# Reshaping a minibinder against the putative L,D-transpeptidase YkuD

The starting design was an 82-residue minibinder that lay with its first and third helices against YkuD, a putative L,D-transpeptidase from Bacillota. All structures and binding outcomes described here are computational predictions, not experimental measurements.

Target sequence: MKKLLRVTAFIFIFLVAFYSPSQAFQDTSGQKPKGEVSLVIYTLERKLVVLDDGKPFKTFPVAVGTFETPTPIGLFRITEKSKWGEGFGSRWMRLSVPWGIYGIHGTNKPYSIGGFASHGCIRMHNRHVEEVYSWVKVGTKVYIVGGVDGPFTFGFRTLVQGSRGSDVVEVQKRLFNHGFYNGNFDGIYGSGTREAVKAFQKESGLKATGIVDEATYRALGIFRFE

Starting binder: PSEEERKLEEFKRAVADYFEFFLDMFAEFNEEEGLGLDMSKLGKEFRKGLKEVLESSSSVEELKENFPKFLLRVNDRILSEL

Here is the predicted structure of the unmutated complex.
Amino acid sequence: MKKLLRVTAFIFIFLVAFYSPSQAFQDTSGQKPKGEVSLVIYTLERKLVVLDDGKPFKTFPVAVGTFETPTPIGLFRITEKSKWGEGFGSRWMRLSVPWGIYGIHGTNKPYSIGGFASHGCIRMHNRHVEEVYSWVKVGTKVYIVGGVDGPFTFGFRTLVQGSRGSDVVEVQKRLFNHGFYNGNFDGIYGSGTREAVKAFQKESGLKATGIVDEATYRALGIFRFE
Amino acid sequence: PSEEERKLEEFKRAVADYFEFFLDMFAEFNEEEGLGLDMSKLGKEFRKGLKEVLESSSSVEELKENFPKFLLRVNDRILSEL
Repeated sequence: MKKLLRVTAFIFIFLVAFYSPSQAFQDTSGQKPKGEVSLVIYTLERKLVVLDDGKPFKTFPVAVGTFETPTPIGLFRITEKSKWGEGFGSRWMRLSVPWGIYGIHGTNKPYSIGGFASHGCIRMHNRHVEEVYSWVKVGTKVYIVGGVDGPFTFGFRTLVQGSRGSDVVEVQKRLFNHGFYNGNFDGIYGSGTREAVKAFQKESGLKATGIVDEATYRALGIFRFE
Repeated sequence: PSEEERKLEEFKRAVADYFEFFLDMFAEFNEEEGLGLDMSKLGKEFRKGLKEVLESSSSVEELKENFPKFLLRVNDRILSEL
């Protein structure tokens, strides 16, 4: 029973992200979730949805990363919670992002909420983050989703050794599927990723630079719709 | 090819990539929730189904209608395994 509901809720996350415009969720002001809590961040809509046993419970506006410093996309978990974080407003909740330090936190810049304004963290009004903080635990699942173009929504950047991000994760997955990469999909462009890119480029008739340029994205089958 | 045909092919590729992202995340969900689903087998089945949906969609608008229906069928198929 609960497994069936959680599967359907998982599918619904992707249906909503695919259709994309605003969701209207019923306001449950003054109530708290009774079941297992998880979070969905819709980066294009700049909204955080609290799920209670997979059912939408409450929605909050958020700020997410800029186009140059985008918020990570993927399935993460809360790894740490703290109060009175410096520069993080009233609450800090760290995410299990392998390539950097990212979190959900409050802000002393409330005017930024609803925008693409951070260096990748998810900002909330202090009162909103205090509610979410009271409902989540270390280990709480956090789904961060984008649109159909995923991590490439705002364009392609050249990837080199030292690059980090959700776009590196996608390149690592493509290289794995082509048989050239055997490491973790950790979003860290290390020597293993560079050697896999070079091997892929050579097999594809490209110069084996170890740099993911436009020709290499195209050869990997990575493109943008919008 | 016309601009409309080019946009359709680009959208088909985007939808296929989006579905691969879904499959990757669902495979993690399957493991973490202990659902016991055979994602190698189901993944192959779902990729075939998507291919048919893409081939039968003759416009961006048609594919925007057909893909969500396909995801609902994927949901039903997964539930049938549980």

Both binder helices covered the target's hydrophobic N-terminal helix, from K3 to Y19. Binder helix 1 supplied a row of aromatic residues (F11, Y18, F21, F22, F26 and F29) and also reached neighboring target loops and strands. Its acidic side chains formed salt bridges with target R6, R77, K141, K173 and R174.

## Step 1: F21->L, F29->Y and P68->I

In the model, F21->L, F29->Y and P68->I together seemed to hurt badly. Binder F21 had rested against target F14 and I73, F29 against target R6, V7 and F10, and P68 against target F18 and Y19. The variant could not be placed reliably, so the cause remained unclear and the starting design stayed.

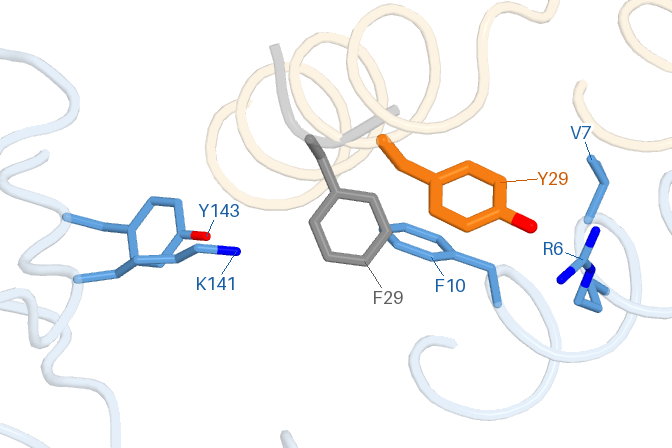
Binder F29->Y near target R6, V7 and F10, with the old side chain gray, the new one orange and target residues blue. These views use one predicted model apiece and draw its polar contacts as dashes; the text goes by what most predictions agree on, which may be fewer bonds.

## Step 2: E28->Q

The model suggested that E28->Q enhanced recognition of the target. The glutamate in helix 1 had only grazed target L75, a strand residue, whereas glutamine packed against it and hydrogen-bonded to its backbone. A neutral amide can donate hydrogen bonds and is easier to bury than a carboxylate, which probably explained the gain. The replacement was kept.

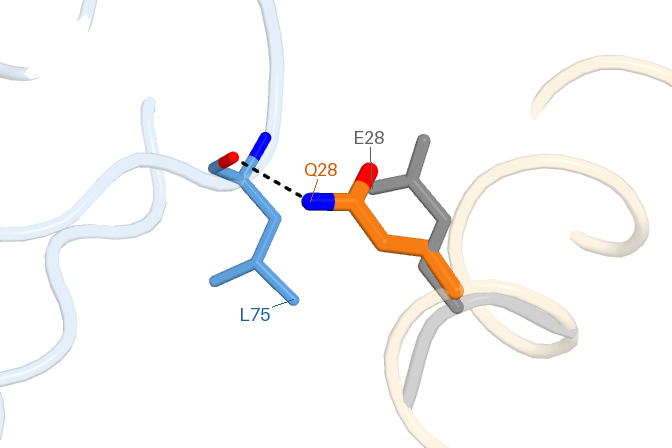
Binder E28->Q beside target L75.

## Step 3: A14->S, D17->N and M25->V

The variant with A14->S, D17->N and M25->V was predicted to outperform the best design so far. Where alanine had made only glancing contact, binder S14 hydrogen-bonded to target D149 and the backbone of target F225. Binder N17 exchanged a salt bridge with target R174 for hydrogen bonds to that residue and the backbone of target G221. Binder V25 retained target F10, F14 and L75, leaving target G74 to binder F21.

The new hydrogen bonds plausibly helped, although no replacement could be credited alone. All three were carried forward.

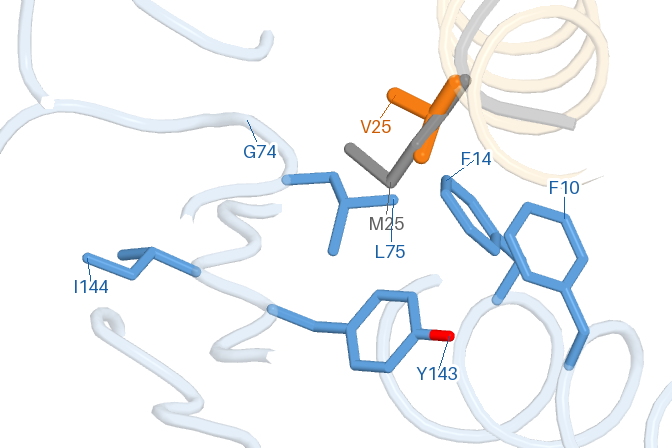
Binder M25->V among target F10, F14, G74 and L75.

## Step 4: E31->R and N75->K

The sequence containing E31->R and N75->K was predicted to bind more tightly. Binder position 31 had no lasting target contact before or after. In binder helix 3, K75 still lay against target T8 and I11 but lacked the asparagine's hydrogen bond to T8, while binder F29 gained contact with target L75. These contacts did not clearly explain the improvement. Both replacements joined the best design so far.

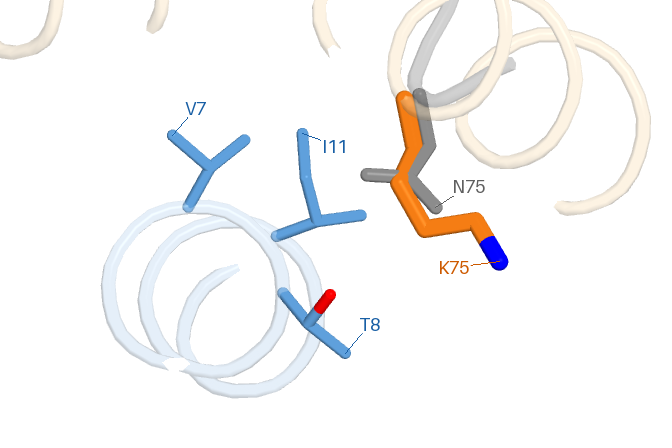
Binder N75->K beside target V7, T8 and I11.

## Step 5: F11->L, S14->T and D24->E

With F11->L, S14->T and D24->E applied, binding was expected to weaken sharply. Binder F11 had spanned target F18 and F225, S14 had bonded to target D149, and D24 had paired with target K173. No dependable arrangement emerged. Although each replacement was conservative, losing a ring or enlarging a polar side chain may have spoiled a close fit.

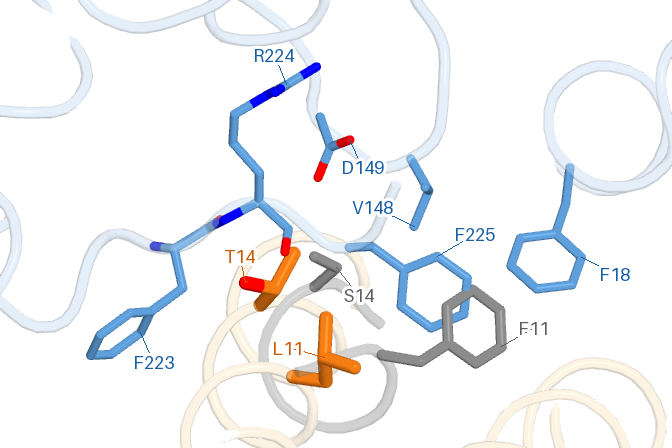
Binder S14->T and F11->L near target F18, D149 and F225.

## Step 6: F26->K

The F26->K change seemed very damaging to predicted binding. Binder F26 had covered V7 and F10 on the target helix, and with lysine the model found no convincing placement. This nonpolar patch probably could not accommodate a charge in place of the ring.

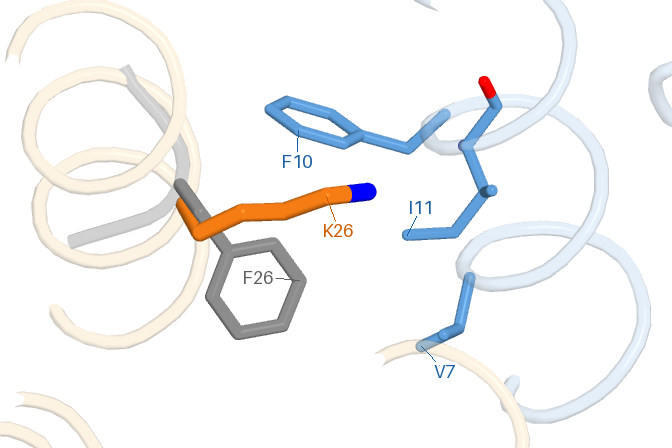
Binder F26->K, overlaid on the earlier design's pose, near target V7, F10 and I11.

## Step 7: K64->A and L72->M

The model suggested that K64->A with L72->M greatly hindered recognition. Binder position 64 only brushed target F18 and Y19 with either side chain. Binder L72, also in helix 3, had sat firmly against target L15, which methionine scarcely touched. Looser packing may have contributed, but the two effects were not separated.

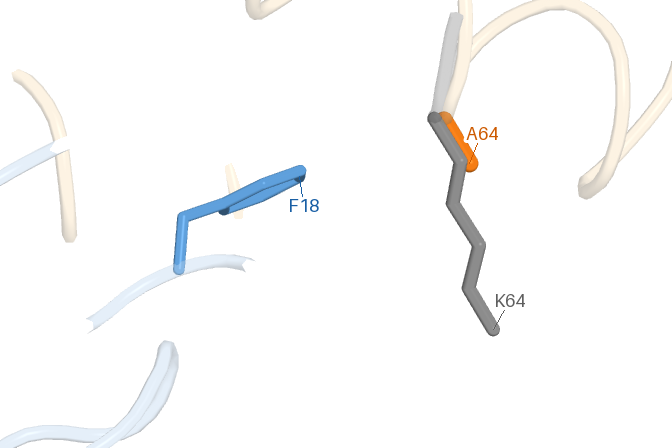
Binder K64->A near target F18.

## Step 8: D24->E, F26->M and I78->Y

The variant with D24->E, F26->M and I78->Y was predicted to perform far worse than the best design so far. Binder D24 had formed a salt bridge with target K173, while binder F26 and I78 had both met target V7. Reshaping both sides of that packing could have been disruptive, but the variant's position was too uncertain to tell.

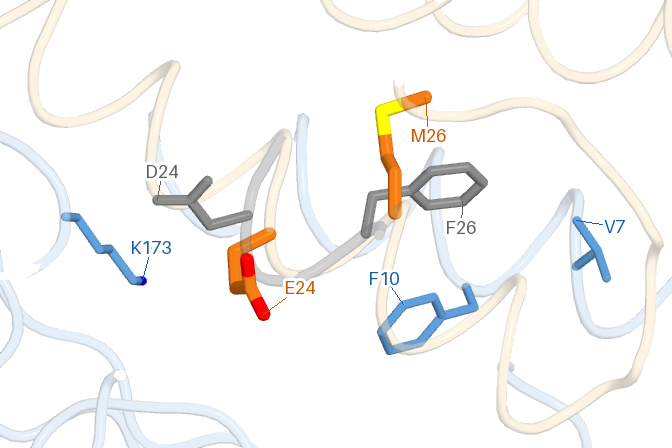
Binder D24->E and F26->M with target V7, F10 and K173.

## Step 9: F11->V

The sequence containing F11->V bound much more loosely in the model. Valine kept contact with target F225 but lost target F18. Nearby, binder S14 gave up its hydrogen bond to target D149 and gained others to the backbones of target F223 and R224. These did not compensate, suggesting that the large ring was needed to bridge the target's helix and C-terminal loop.

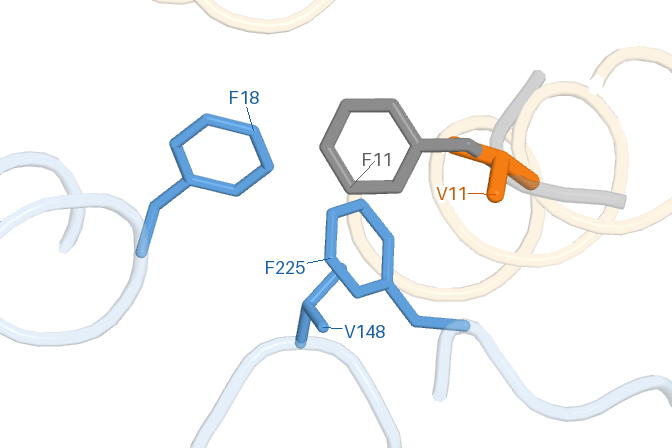
Binder F11->V among target F18, V148 and F225.

## Step 10: E10->K, E33->D and L35->K

When E10->K, E33->D and L35->K were applied, contact with the target was expected to weaken greatly. Binder E10 had hardly reached target F225, but E33 had formed salt bridges with target R6 and K141, and L35, in a loop, had leaned on target K3. The shorter acid might have fallen short, or binder K35 might have repelled target K3. Without a credible complex, neither idea could be checked.

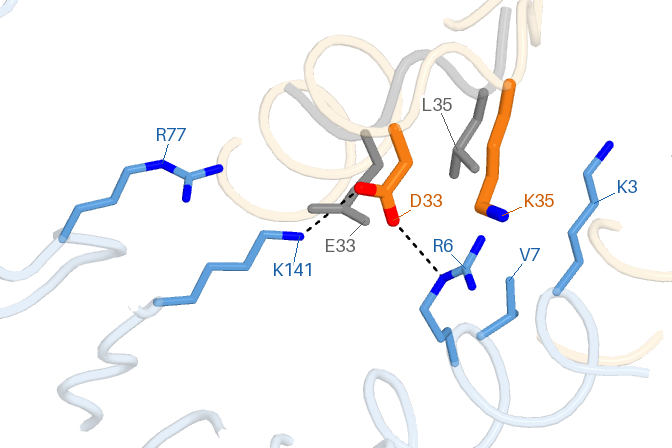
Binder E33->D and L35->K near target K3, R6 and K141.

## Step 11: N17->D, V25->A and K75->E

Combining N17->D, V25->A and K75->E seemed to hurt modelled binding severely. Binder D17 recovered the salt bridge with target R174 but lost the backbone bond to target G221. Binder A25 only skimmed target F10 and F14, and binder E75 added a hydrogen bond to target T8. Lost packing was one possible cause, alongside the shift toward negative charge.

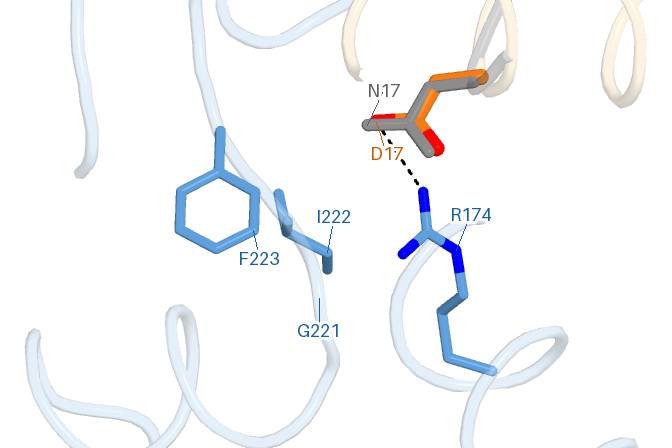
Binder N17->D beside target R174 and G221.

## Step 12: N17->D, L71->M and L79->N

The model suggested that N17->D, L71->M and L79->N hindered recognition. Binder D17 again traded hydrogen bonds for the salt bridge. Binder M71 reached target I11 as well as L15, while N79 kept target L4 but released target V7, as did binder F29. Thinner coverage of that valine may have outweighed the methionine's added contact.

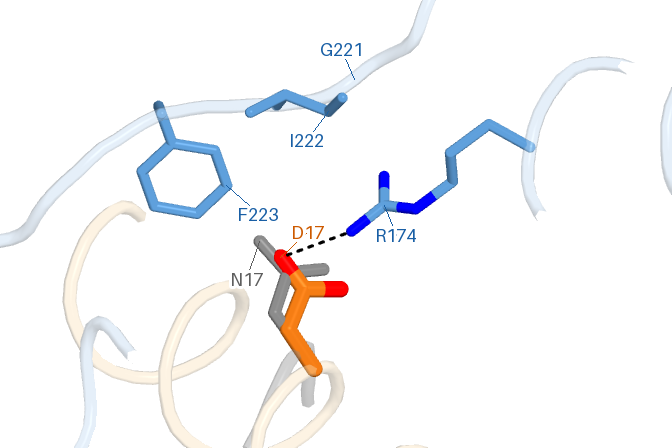
Binder N17->D with target R174, G221, I222 and F223.

## Step 13: E32->K and K75->A

Against the target, the variant with E32->K and K75->A was computed to fare far worse than the best design so far. Binder E32 had paired with target R77, and K75 had lain along target T8 and I11. Repulsion from the arginine and lost packing were both plausible, though no trustworthy structure distinguished them.

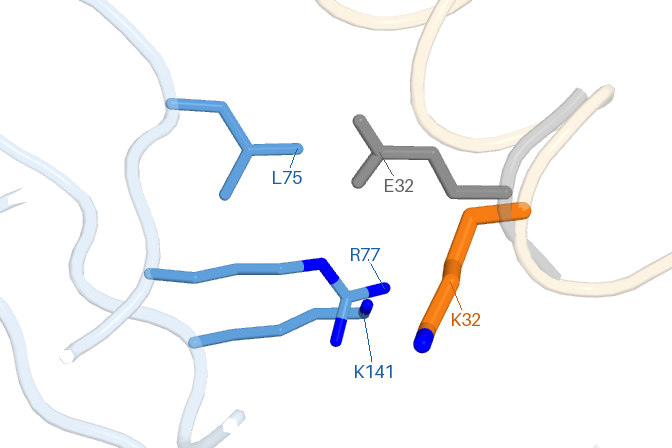
Binder E32->K, overlaid on the earlier design's pose, near target L75, R77 and K141.

## Step 14: F26->R and L82->I

The sequence containing F26->R and L82->I was predicted to bind far more loosely, and its placement was unresolved. The binder's terminal L82 had touched target K3 and L4. Arginine at binder position 26 would have brought charge to target V7 and F10, as lysine did in step 6, making it the likelier cause, though an unproven one.

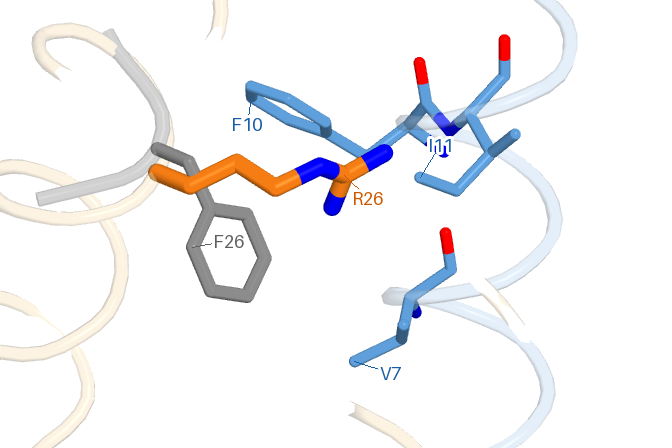
Binder F26->R, overlaid on the earlier design's pose, near target V7, F10 and I11.

## Step 15: E10->R, Q28->R and L71->G

With E10->R, Q28->R and L71->G, binding was expected to weaken markedly. Binder R10 remained peripheral, and R28 kept the backbone bond to target L75 without the packing. Binder G71 had no side chain to cover target L15. Binder F19 and F22 gained contact with that leucine, while target F18 lost its packing with binder F11 and V15 and its hydrogen bond with binder Y18. Glycine, which can leave cavities and destabilize helices, may have driven this rearrangement.

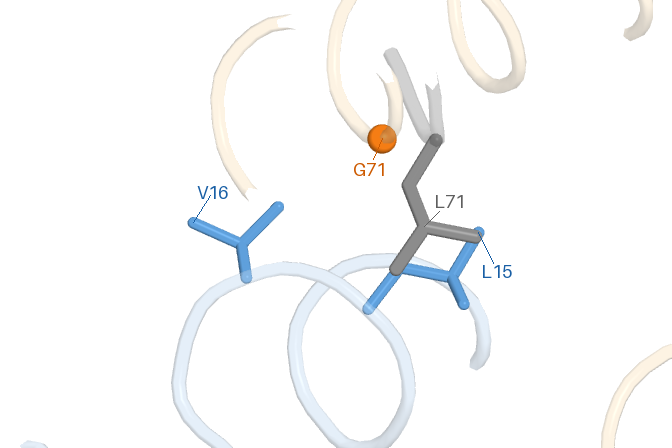
Binder L71->G beside target L15 and V16.

## Step 16: V25->E

The V25->E change seemed to hurt greatly in the model. Glutamate gained a salt bridge with target K173 and a hydrogen bond to the backbone of target L75, but lost target F10. Binder N17 and Q28 also lost their bonds to the target backbone, and binder F29 parted from target L75. Placing a charge beside the target's phenylalanines apparently cost more than the new polar contacts returned.

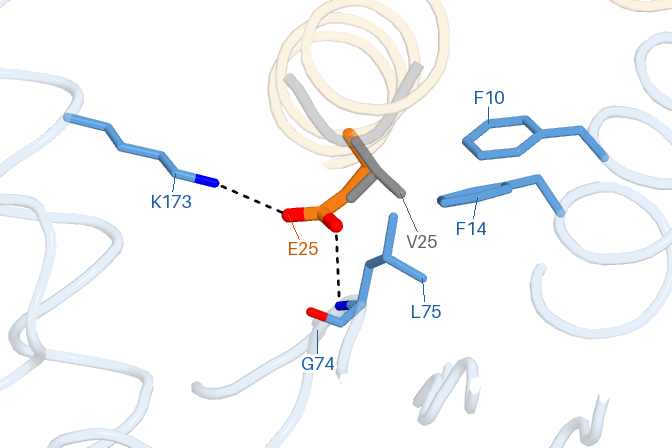
Binder V25->E among target F10, F14, L75 and K173.

## Step 17: K7->A, Y18->R and K75->Q

The model suggested that K7->A, Y18->R and K75->Q strongly hindered recognition, and it settled on no reliable complex. Binder K7 had been marginal, and K75 had contacted target T8 and I11. Binder Y18 had nestled among target F14, F18, G147 and V148, hydrogen-bonding to the backbones of both phenylalanines. Losing this double role was a plausible cause.

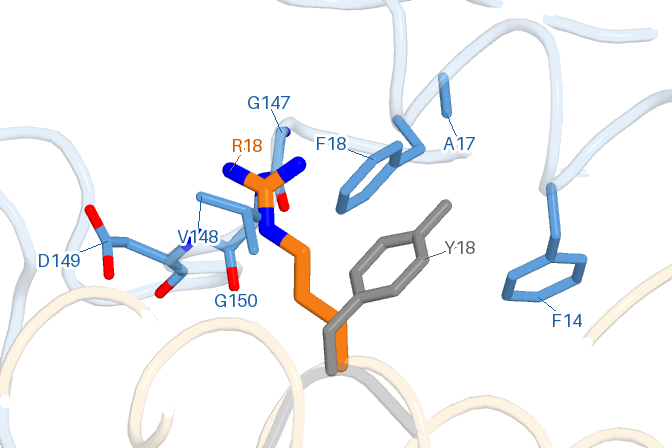
Binder Y18->R, overlaid on the earlier design's pose, among target F14, F18, G147 and V148.

## Step 18: Y18->N, Q28->Y and F67->W

The variant with Y18->N, Q28->Y and F67->W was predicted to fall far below the best design so far. It removed the binder's Y18 ring, replaced the amide bonded to target L75, and enlarged a side chain resting on target F18. Any of these could have mattered, and the new contacts could not be established.

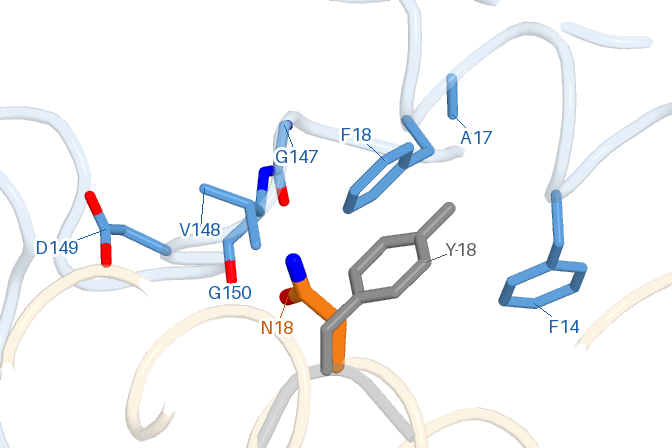
Binder Y18->N, overlaid on the earlier design's pose, among target F14, F18, G147 and V148.

## The final design: A14->S, D17->N, M25->V, E28->Q, E31->R and N75->K

The best design overall was the one reached in step 4. It was predicted to bind far better than the start, with a confidently modelled interface.

Final binder: PSEEERKLEEFKRSVANYFEFFLDVFAQFNREEGLGLDMSKLGKEFRKGLKEVLESSSSVEELKENFPKFLLRVKDRILSEL

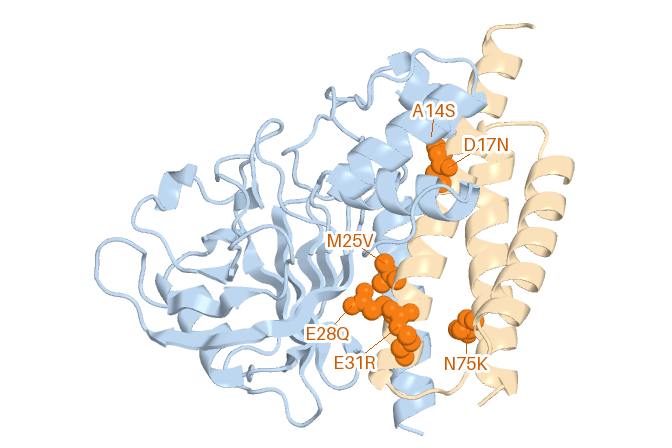
The final complex, with the target pale blue, the binder pale orange and side chains that differ from the start as orange spheres.

## What this target wanted from a binder

The predictions favored a continuous hydrophobic surface against the target's N-terminal helix. Binder F11, Y18, F21, F22, F26 and F29 carried it, supported by V25 and by F67, L71, L72, I78 and L79 in helix 3. Single replacements argued most directly for a large ring at binder position 11 and nonpolar side chains at 25 and 26.

Around that core, the predictions favored neutral hydrogen-bonding side chains that reached the target backbone: binder Q28, tested alone, and S14 and N17, introduced within a group. The best design also kept binder D24, E32 and E33 opposite the target's basic residues, while binder R31 and K75 were supported only as a pair.

The changes to avoid, according to the model, were charges in the hydrophobic core and a smaller side chain at binder position 11. Grouped replacements also cautioned against removing binder Y18, trimming the leucines of helix 3 or reversing a paired charge. Added polar contacts did not rescue variants that gave up core packing.